Researcher: How can a binder cover exposed hydrophobic side chains while accommodating the charged groups beside them? That is the problem at this largely helical site on ZapD, a cell division protein from Idiomarina.

The target sequence is: MSEPVPYVIFEYPLQERFRTYLRLEQGFQQIQTPLDGTDQQALPFFNALFGLLELFERFDLKTELNRDLDAQKQFVQQWARHPQVDKDMVALLLERLAQAQDQLTEGAISIRTLKDEPFLAGMKQRFSQPGCQALFDLPQLQTWLSQSSASQLAHQQQWLAQVSSYQQALSQLLSLLRERAPFETVQTKKGFWQESTDPLAILRMRIPTSDSVYPVVSGHRQRFTIRLMSLTQGQSNAYSHDLEFQLARCYEQ

The starting nanobody, numbered sequentially along its chain, is: DVQLVESGGGLVQPGGSLRLSCAASGFTESILAEGWFRQAPGKEREFIGAIFVAEDPSYYAVSEKGRFTISRDNSKNTLYLQMNSLRPEDTAVYYCAAFTMVNGKGGVPFEPYWGQGTLVTVSS

Modelled complex:
């Protein structure tokens, strides 16, 4: 019996809305790391938190999530028409999507509260200045770090709770999009794959690690190319051999 | 070959507890969700609850809220049903089911793969 081949899953957003969603997802993951009393954990945490707050200001997340969750509910409701579909499971999924939507109004209020918190507002001003993220530029942070580890974790948990509605809604949306997209084998010719298709939100590429190969995606939601590159001894070169990999197409609808 | 194997059933006294396990193997597709059902003699199969694999675990069917807890160990592809405060009316064959998502592969979303079942008898 052959062992599973090691692989990496690469994701690439094909629309700006989904690029923002993936950046938000990464930011939500980054702020989960428990603080340990050191600036080595605190600086990345605040940098990620302020990056999230900046995205919340520029991107109407409540409106966009509601729209995308509604689209998912409509898609799931179409499944209920098939006689072999388990209706209890459909109802459960619809309930979860609706619960995520119901919490977004409260979530928007929590985000405004978080943005206006005096300590965070003061720190964010310092973080917005280029090159001003060194500890000596952040005396407020140094003072905050003198608190006990328990106090720091309690503040972190309070701030995490204020973004949790959006985090959960985004997680539900992205999880369903990913799970709806089966991986299918594609065969590149001299490291190249091109395709026209229905509008895509995200591409997922499962590529074996054995050749030190990574994909470069270009194009737009209905037509894209994948060019394979090889990373050998720190240099990136076009990968000119044929390679089989798995592609998942996360469709917008 | 796709397999779901339930275990942990048996005879238990009223008020007792039991934990069922369901080991999944042979899936070539990602499992989207797994759930527990039960069927008492002469009755239709009843949904207990389910968990979506990609999310933080566990919730329960409304009818059994507070007594039954569903959890999953993603590293072992194993689903669990913890049943507490068991009653004689909980006597049934308990089935696990797995649901895969297929897009254009000819399968039906949420069409279940079923296990063979494990008997739970609650007897005074």
């Amino acid at each position: 019996m052959s062992e599973p081949v090691p692989y990496v899953i690469f994701e690439y957003p094909l629309q700006e809305r989904f690029r923002t969603y993936l950046r938000l997802e990464q930011g939500f993951q980054q702020i989960q790391t428990p603080l340990d009393g050191t600036d080595q954990q605190a600086l990345p945490f605040f940098n990620a938190l302020f990056g999230l707050l900046e995205l919340f200001e520029r991107f109407d997340l409540k409106t966009e999530l509601n729209r995308d969750l509604d689209a998912q509910k409509q898609f799931v409701q179409q499944w209920a028409r098939h006689p072999q579909v388990d209706k209890d499971m459909v109802a459960l999924l619809l309930e979860r999507l609706a619960q995520a939507q119901d919490q977004l109004t409260e979530g928007a209020i929590s985000i405004r509260t978080l943005k206006d918190e005096p300590f965070l507002a003061g720190m964010k001003q310092r973080f917005s200045q280029p090159g001003c993220q060194a500890l000596f530029d952040l005396p407020q942070l140094q003072t905050w770090l003198s608190q006990s580890s328990a106090s720091q974790l309690a503040h972190q948990q309070q701030w995490l709770a204020q973004v949790s509605s959006y985090q959960q809604a985004l997680s539900q949306l992205l999880s369903l999009l990913r799970e709806r997209a089966p991986f299918e084998t594609v065969q590149t010719k001299k490291g190249f794959w091109q395709e026209s298709t229905d509008p895509l939100a995200i591409l997922r590429m499962r590529i074996p690690t054995s050749d030190s190969v990574y994909p470069v995606v270009s194009g737009h939601r209905q037509r894209f190319t994948i060019r394979l590159m090889s990373l050998t001894q720190g240099q990136s070169n076009a990968y000119s051999h044929d390679l089989e990999f798995q592609l998942a197409r996360c469709y917008e609808q | 070959d796709v397999q779901l194997v339930e275990s942990g059933g048996g005879l238990v006294q009223p008020g007792g507890s039991l934990r069922l396990s369901c080991a999944a193997s042979g899936f070539t597709e990602s499992i989207l969700a797994e759930g527990w059902f039960r069927q008492a003699p002469g009755k239709e199969r009843e949904f207990i609850g389910a968990i979506f694999v990609a999310e933080d675990p566990s919730y329960y069917a409304v009818s059994e809220k507070g007594r039954f807890t569903i959890s999953r160990d993603n590293s072992k592809n194993t689903l669990y049903l913890q049943m507490n405060s068991l009653r004689p009316e909980d006597t049934a064959v308990y089935y696990c089911a797995a649901f895969t998502m297929v897009n254009g592969k000819g399968g039906v979303p949420f069409e279940p793969y079923w296990g063979q079942g494990t008997l739970v008898t609650v007897s005074s």

Modeller: The structures and binding effects, however plausible, are all computed predictions rather than measurements. At the start, the binder's framework and CDR2 loop lie against the target helix carrying Met89, while CDR3 reaches target Trp79 and His82.

Researcher: How would binding shift if the binder took on Phe52Glu?

Modeller: It would likely weaken. In CDR2, Phe52 rests against target Met89, Leu92, Leu93 and Arg96, whereas the glutamate variant cannot be placed reliably. A carboxylate presumably suits this mostly greasy patch poorly, despite the nearby arginine. The starting design remains the template, meaning the best so far and the basis for the next step.

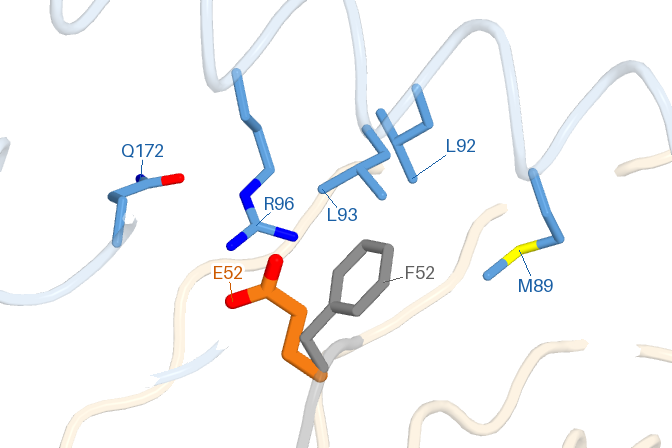
Phe52Glu is overlaid on the earlier pose near target Met89, Leu92, Leu93 and Arg96, with the old side chain gray, the new one orange and target residues blue. These views use one predicted model apiece and draw its polar contacts as dashes; the discussion ignores those that don't recur across predictions.

Researcher: Does Ala54Ser/Gly107Arg/Phe110Leu/Pro112Thr make the binder more or less effective?

Modeller: More effective, by prediction, so this becomes the template. In CDR3, Gly107 has no steady partner, but Arg107 lies against target Phe75 and Tyr251 and forms a salt bridge with Asp198. Arginine suits such a spot, offering a long stem to the rings and a positive tip to the acid.

Binder Ser54 and Leu110 sit more firmly than their predecessors, on target Glu179 and Val85 respectively, while Thr112, like the proline, only grazes the surface. Binder Tyr59 also gains target Arg96 and Gln99. No single mutation can take the credit.

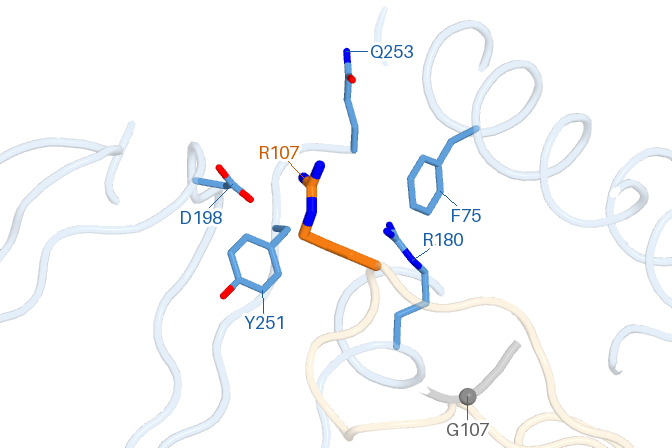
Gly107Arg is shown in the new pose near target Phe75, Asp198 and Tyr251.

Researcher: Where does Pro57Tyr/Phe99Ser/Gly106Ser/Arg107Gly land relative to the template?

Modeller: Far below it in predicted binding, with no dependable pose. In the template, binder Pro57 and Gly106 only brush the target, but Phe99 covers target Asp86 and Met89, and binder Arg107 holds its salt bridge. Removing those large side chains plausibly does the damage, though their effects are not separated.

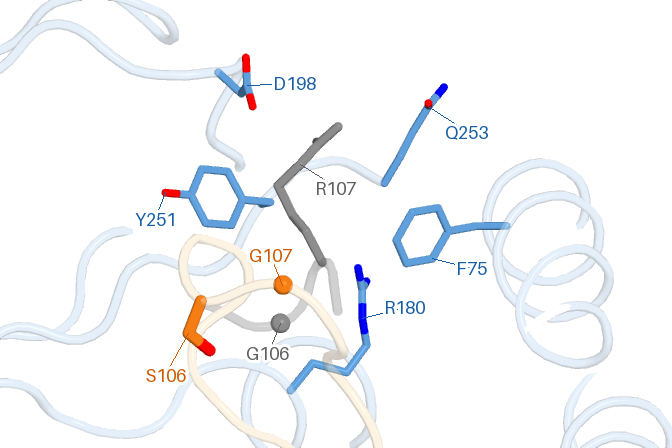
Arg107Gly/Gly106Ser is overlaid on the earlier pose near target Phe75, Asp198 and Tyr251.

Researcher: Predict the consequence of Ala50Ser for target engagement.

Modeller: Probably much weaker engagement, so alanine stays. This CDR2 residue lightly touches target Met89 and Leu92, and with serine the binder finds no convincing placement. Burying a hydroxyl beside nonpolar groups may be costly, although such light contacts hardly explain so large a drop.

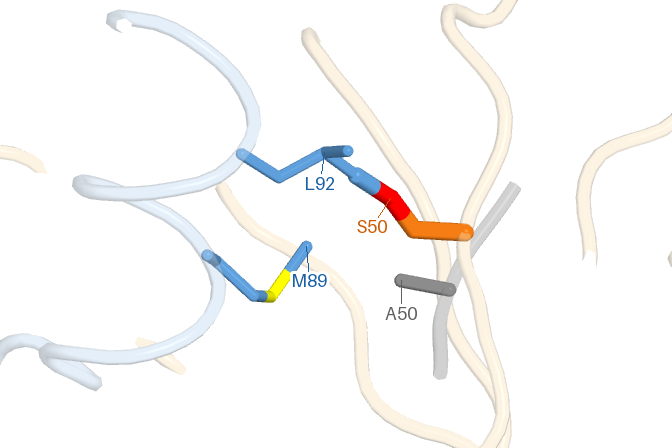
Ala50Ser is shown beside target Met89 and Leu92.

Researcher: Characterise the effect of Leu110Ser.

Modeller: Neutral: predicted binding is about the same, and the template keeps leucine. Leu110 leans on target Val85, while serine only skims Val85 and Trp79. Binder Tyr59 also loses target Gln99. Neither contact seems essential.

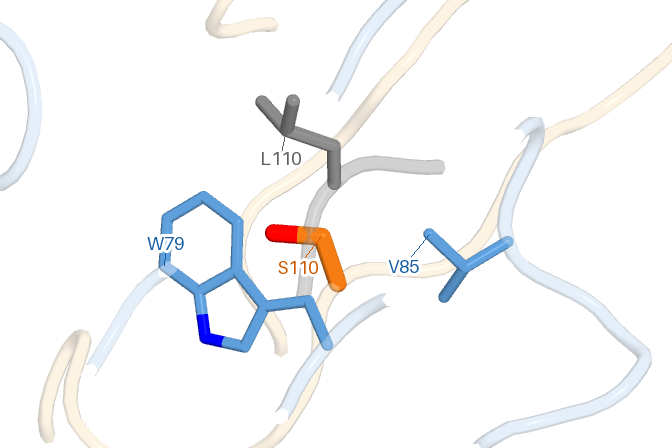
Leu110Ser is shown beside target Trp79 and Val85.

Researcher: How does Gly104Ser/Gly106Tyr/Arg107Phe/Thr112Tyr affect the favourability of binding?

Modeller: It is predicted to fall sharply, and the template stands. Among these CDR3 residues, Gly104, Gly106 and Thr112 have little or no target contact beforehand. Phenylalanine cannot replace the salt bridge from Arg107 to target Asp198, and the added bulk may crowd the loop. Without a trustworthy pose, both explanations are inferences.

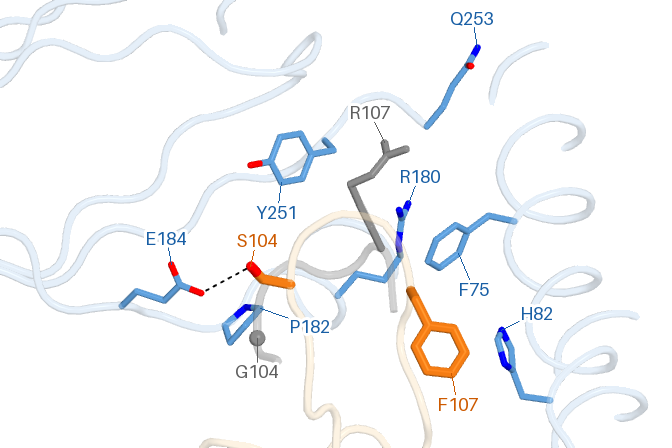
Arg107Phe/Gly104Ser is shown with target Phe75, His82, Arg180 and Tyr251.

Researcher: How would binding shift with Leu32Gln/Ala33Leu/Arg107Met/Pro109Met?

Modeller: It would likely weaken, so none is kept. In the template's CDR1, Leu32 grazes target Leu93 and Glu179, and Ala33 sits on target Met89. In CDR3, Pro109 rests on target Trp79. The variant's placement is uncertain. Methionine at 107 keeps a long chain but loses the charge, and leucine at 33 may be too big, though any of the mutations could contribute.

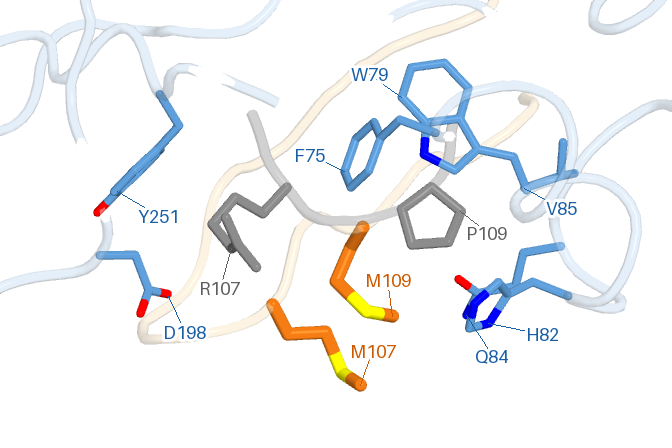
Arg107Met/Pro109Met is overlaid on the earlier pose near target Phe75, Trp79, Asp198 and Tyr251.

Researcher: Does Ser30Ile/Ala50Trp/Pro57Gln/Asn103Lys make the binder more or less effective?

Modeller: Far less effective in the predictions, leaving the template unchanged. All the original residues touch the target only lightly, and no reliable arrangement emerges for their replacements. Tryptophan may not fit beside target Met89 and Leu92. Together with Ala50Ser, that suggests binder position 50 needs to be both small and nonpolar, although this step does not isolate it.

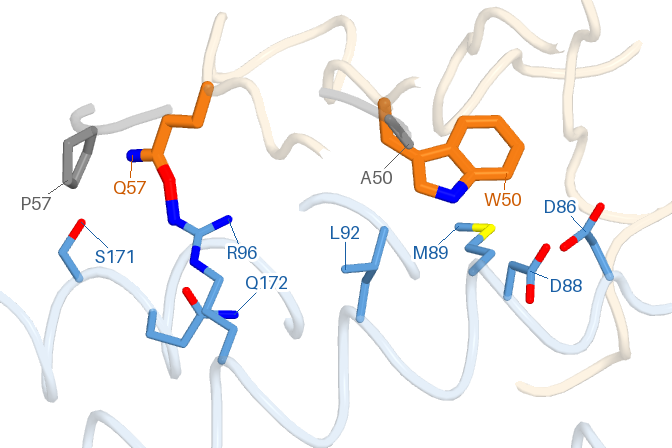
Ala50Trp/Pro57Gln is shown with target Met89, Leu92, Ser171 and Gln172.

Researcher: Where does Val108Gly land relative to the template?

Modeller: Above it in predicted binding, and it is carried forward. In the template, Val108 of CDR3 has no stable target contact. Glycine just reaches target Trp79, and binder Lys105 now meets target Tyr251. Dropping an unused side chain may let the loop settle more comfortably.

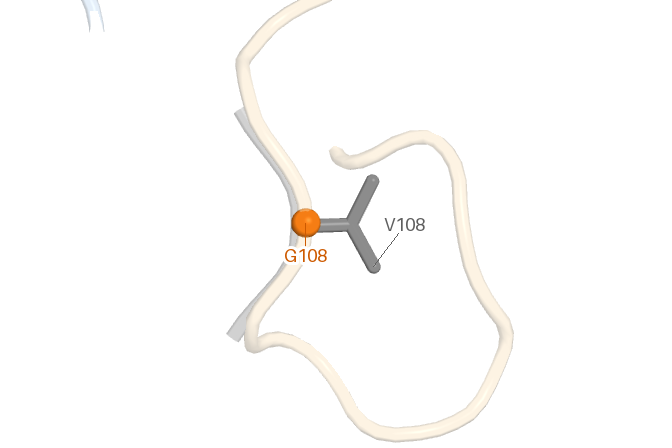
Val108Gly is shown with no target residue close enough to draw.

Researcher: What follows for engagement from Ser54Thr/Glu55Ala/Tyr59Ala/Pro109Tyr?

Modeller: Probably weaker engagement, so the template holds. In CDR2, Thr54 preserves the hydrogen bond to target Glu179, and position 55 makes only glancing contact either way. Ala59, however, loses the tyrosine's packing against target Leu92 and Arg96. In CDR3, Tyr109 trades proline's contact with target His82 for a brush with Trp79.

Binder Lys105 and Arg107 also lose packing against target Tyr251 and Asp198. New hydrogen bonds from binder Tyr60 and Asn103 to target Gln99 and Glu184 apparently do not compensate.

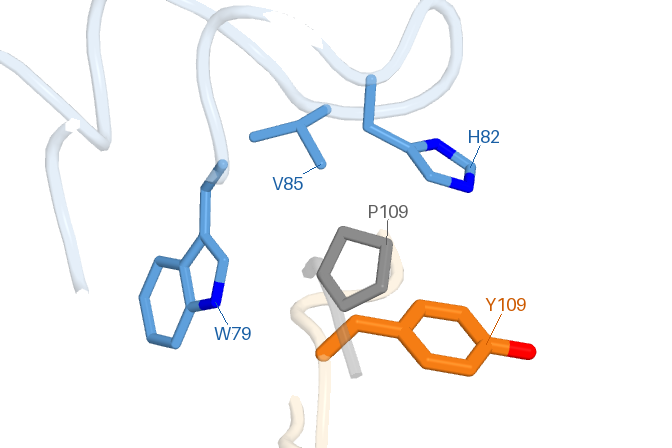
Pro109Tyr is shown beside target Trp79, His82 and Val85.

Researcher: Characterise the effect of Phe99Leu.

Modeller: Favourable: modelled binding improves, giving a new template. Phe99 in CDR3 contacts target Asp86 and Met89, whereas leucine contacts Met89 and Val90, plausibly a better hydrophobic match. The pose shifts too, so the benefit may not be local. Binder Ser30 gains hydrogen bonds to the backbone of target Glu179 and Arg180, while binder Ala33 and Phe52 lose packing against target Met89, as does binder Ser54 against target Glu179.

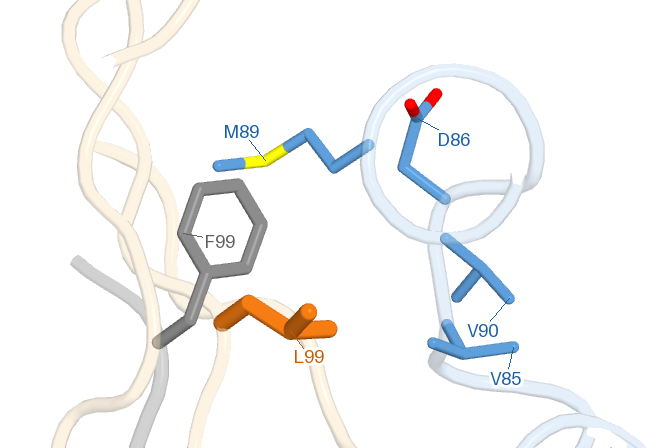
Phe99Leu is shown with target Val85, Asp86, Met89 and Val90.

Researcher: How does Ser30Asn affect the favourability of binding?

Modeller: It is predicted to be essentially unaffected, and serine stays. Asparagine gives up those hydrogen bonds from CDR1 to the target backbone and merely grazes target Pro182. Exposed hydrogen bonds compete with water, which may explain why these seem worth little.

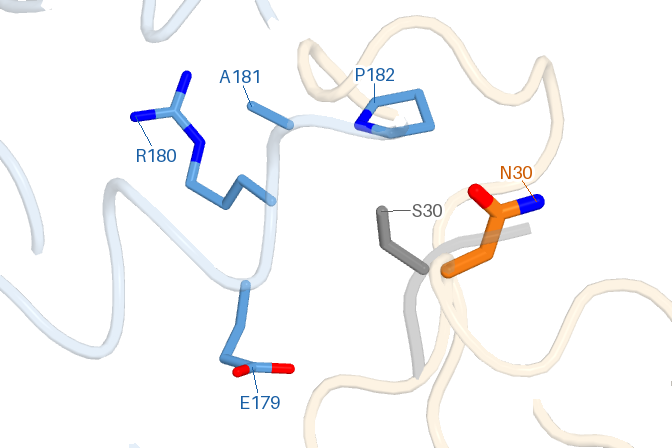
Ser30Asn is shown beside target Glu179, Arg180 and Pro182.

Researcher: How would binding shift with Val102Tyr?

Modeller: It would likely weaken, so valine is retained. Neither residue at this CDR3 position steadily contacts the target. Binder Ser30 loses its hydrogen bonds, while binder Met101 and Pro109 gain target Arg180 and Trp79. Since Ser30Asn tolerates losing the same bonds, the contacts do not explain this result.

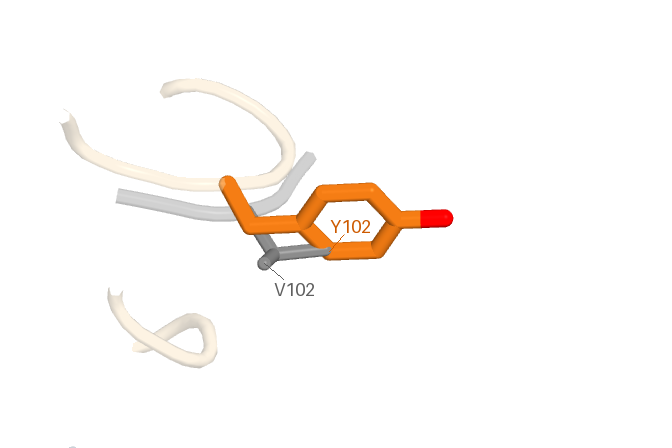
Val102Tyr is shown with no target residue near enough to include.

Researcher: Does Gly106Ser make the binder more or less effective?

Modeller: Less effective, as computed, and the template keeps glycine. The backbone of binder Gly106 hydrogen-bonds to target Arg180, while serine instead rests on target Pro182. Binder Ser30 again loses its bonds, although binder Glu29 gains a salt bridge to target Arg206. Glycine may allow a CDR3 shape that serine disfavours.

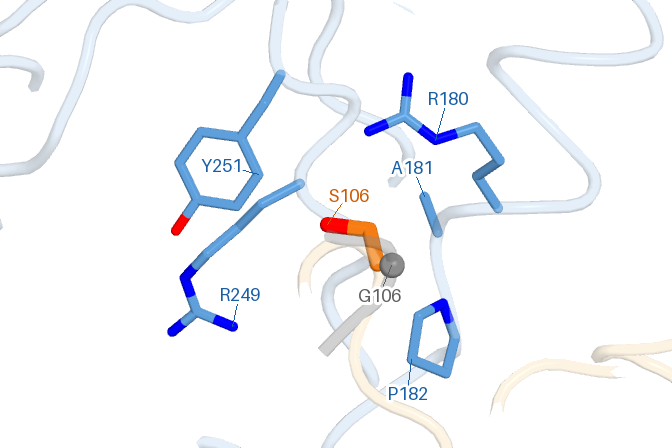
Gly106Ser is shown with target Arg180, Pro182 and Tyr251.

Researcher: Where does Thr28Asn land relative to the template?

Modeller: On par in predicted binding, and it is not adopted. Thr28 in CDR1 skims target Pro182, and asparagine has no lasting partner, as fits a peripheral position. Binder Val53 loses target Glu179, and binder Arg107 its backbone hydrogen bond to target Trp79, at no evident cost.

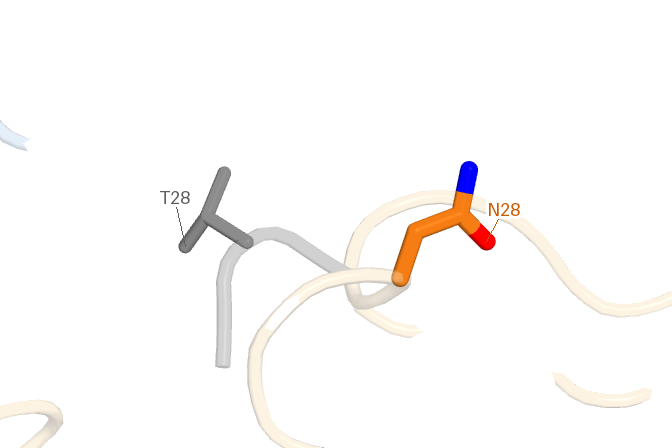
Thr28Asn is shown in the new pose, with no target residue close enough to draw.

Researcher: Which design is best overall?

Modeller: The one carrying Ala54Ser/Phe99Leu/Gly107Arg/Val108Gly/Phe110Leu/Pro112Thr. It is predicted to bind far better than the start, with moderate confidence in its interface.

Its sequence is: DVQLVESGGGLVQPGGSLRLSCAASGFTESILAEGWFRQAPGKEREFIGAIFVSEDPSYYAVSEKGRFTISRDNSKNTLYLQMNSLRPEDTAVYYCAALTMVNGKGRGPLETYWGQGTLVTVSS

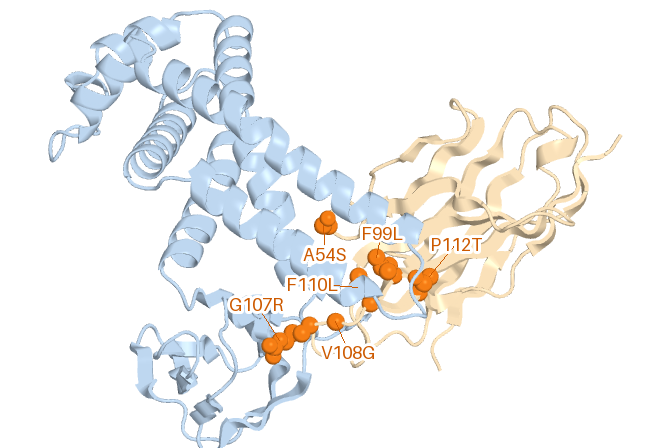
The final complex shows the target in pale blue and the binder in pale orange, with side chains that differ from the start as orange spheres.

Researcher: What does this target want from a binder?

Modeller: The predictions favour nonpolar cover for the target helix from Met89 to Leu93: on the binder, phenylalanine at 52, leucine at 99 and a small alanine at 50. They also favour binder Arg107 beside target Asp198 and Tyr251, though it only ever changes alongside other residues, and glycines at 106 and 108. In the final model, binder residues 109 to 112 line the target from Trp79 to Asp86, and binder Glu55 pairs with target Arg96.

Binder positions 28, 30 and 110 tolerate the polar replacements tried. The predictions argue against an acid at 52, a hydroxyl at 50, tyrosine at 102, side chains flanking Arg107 and, less certainly, bulk at 50 or loss of the positive charge at 107.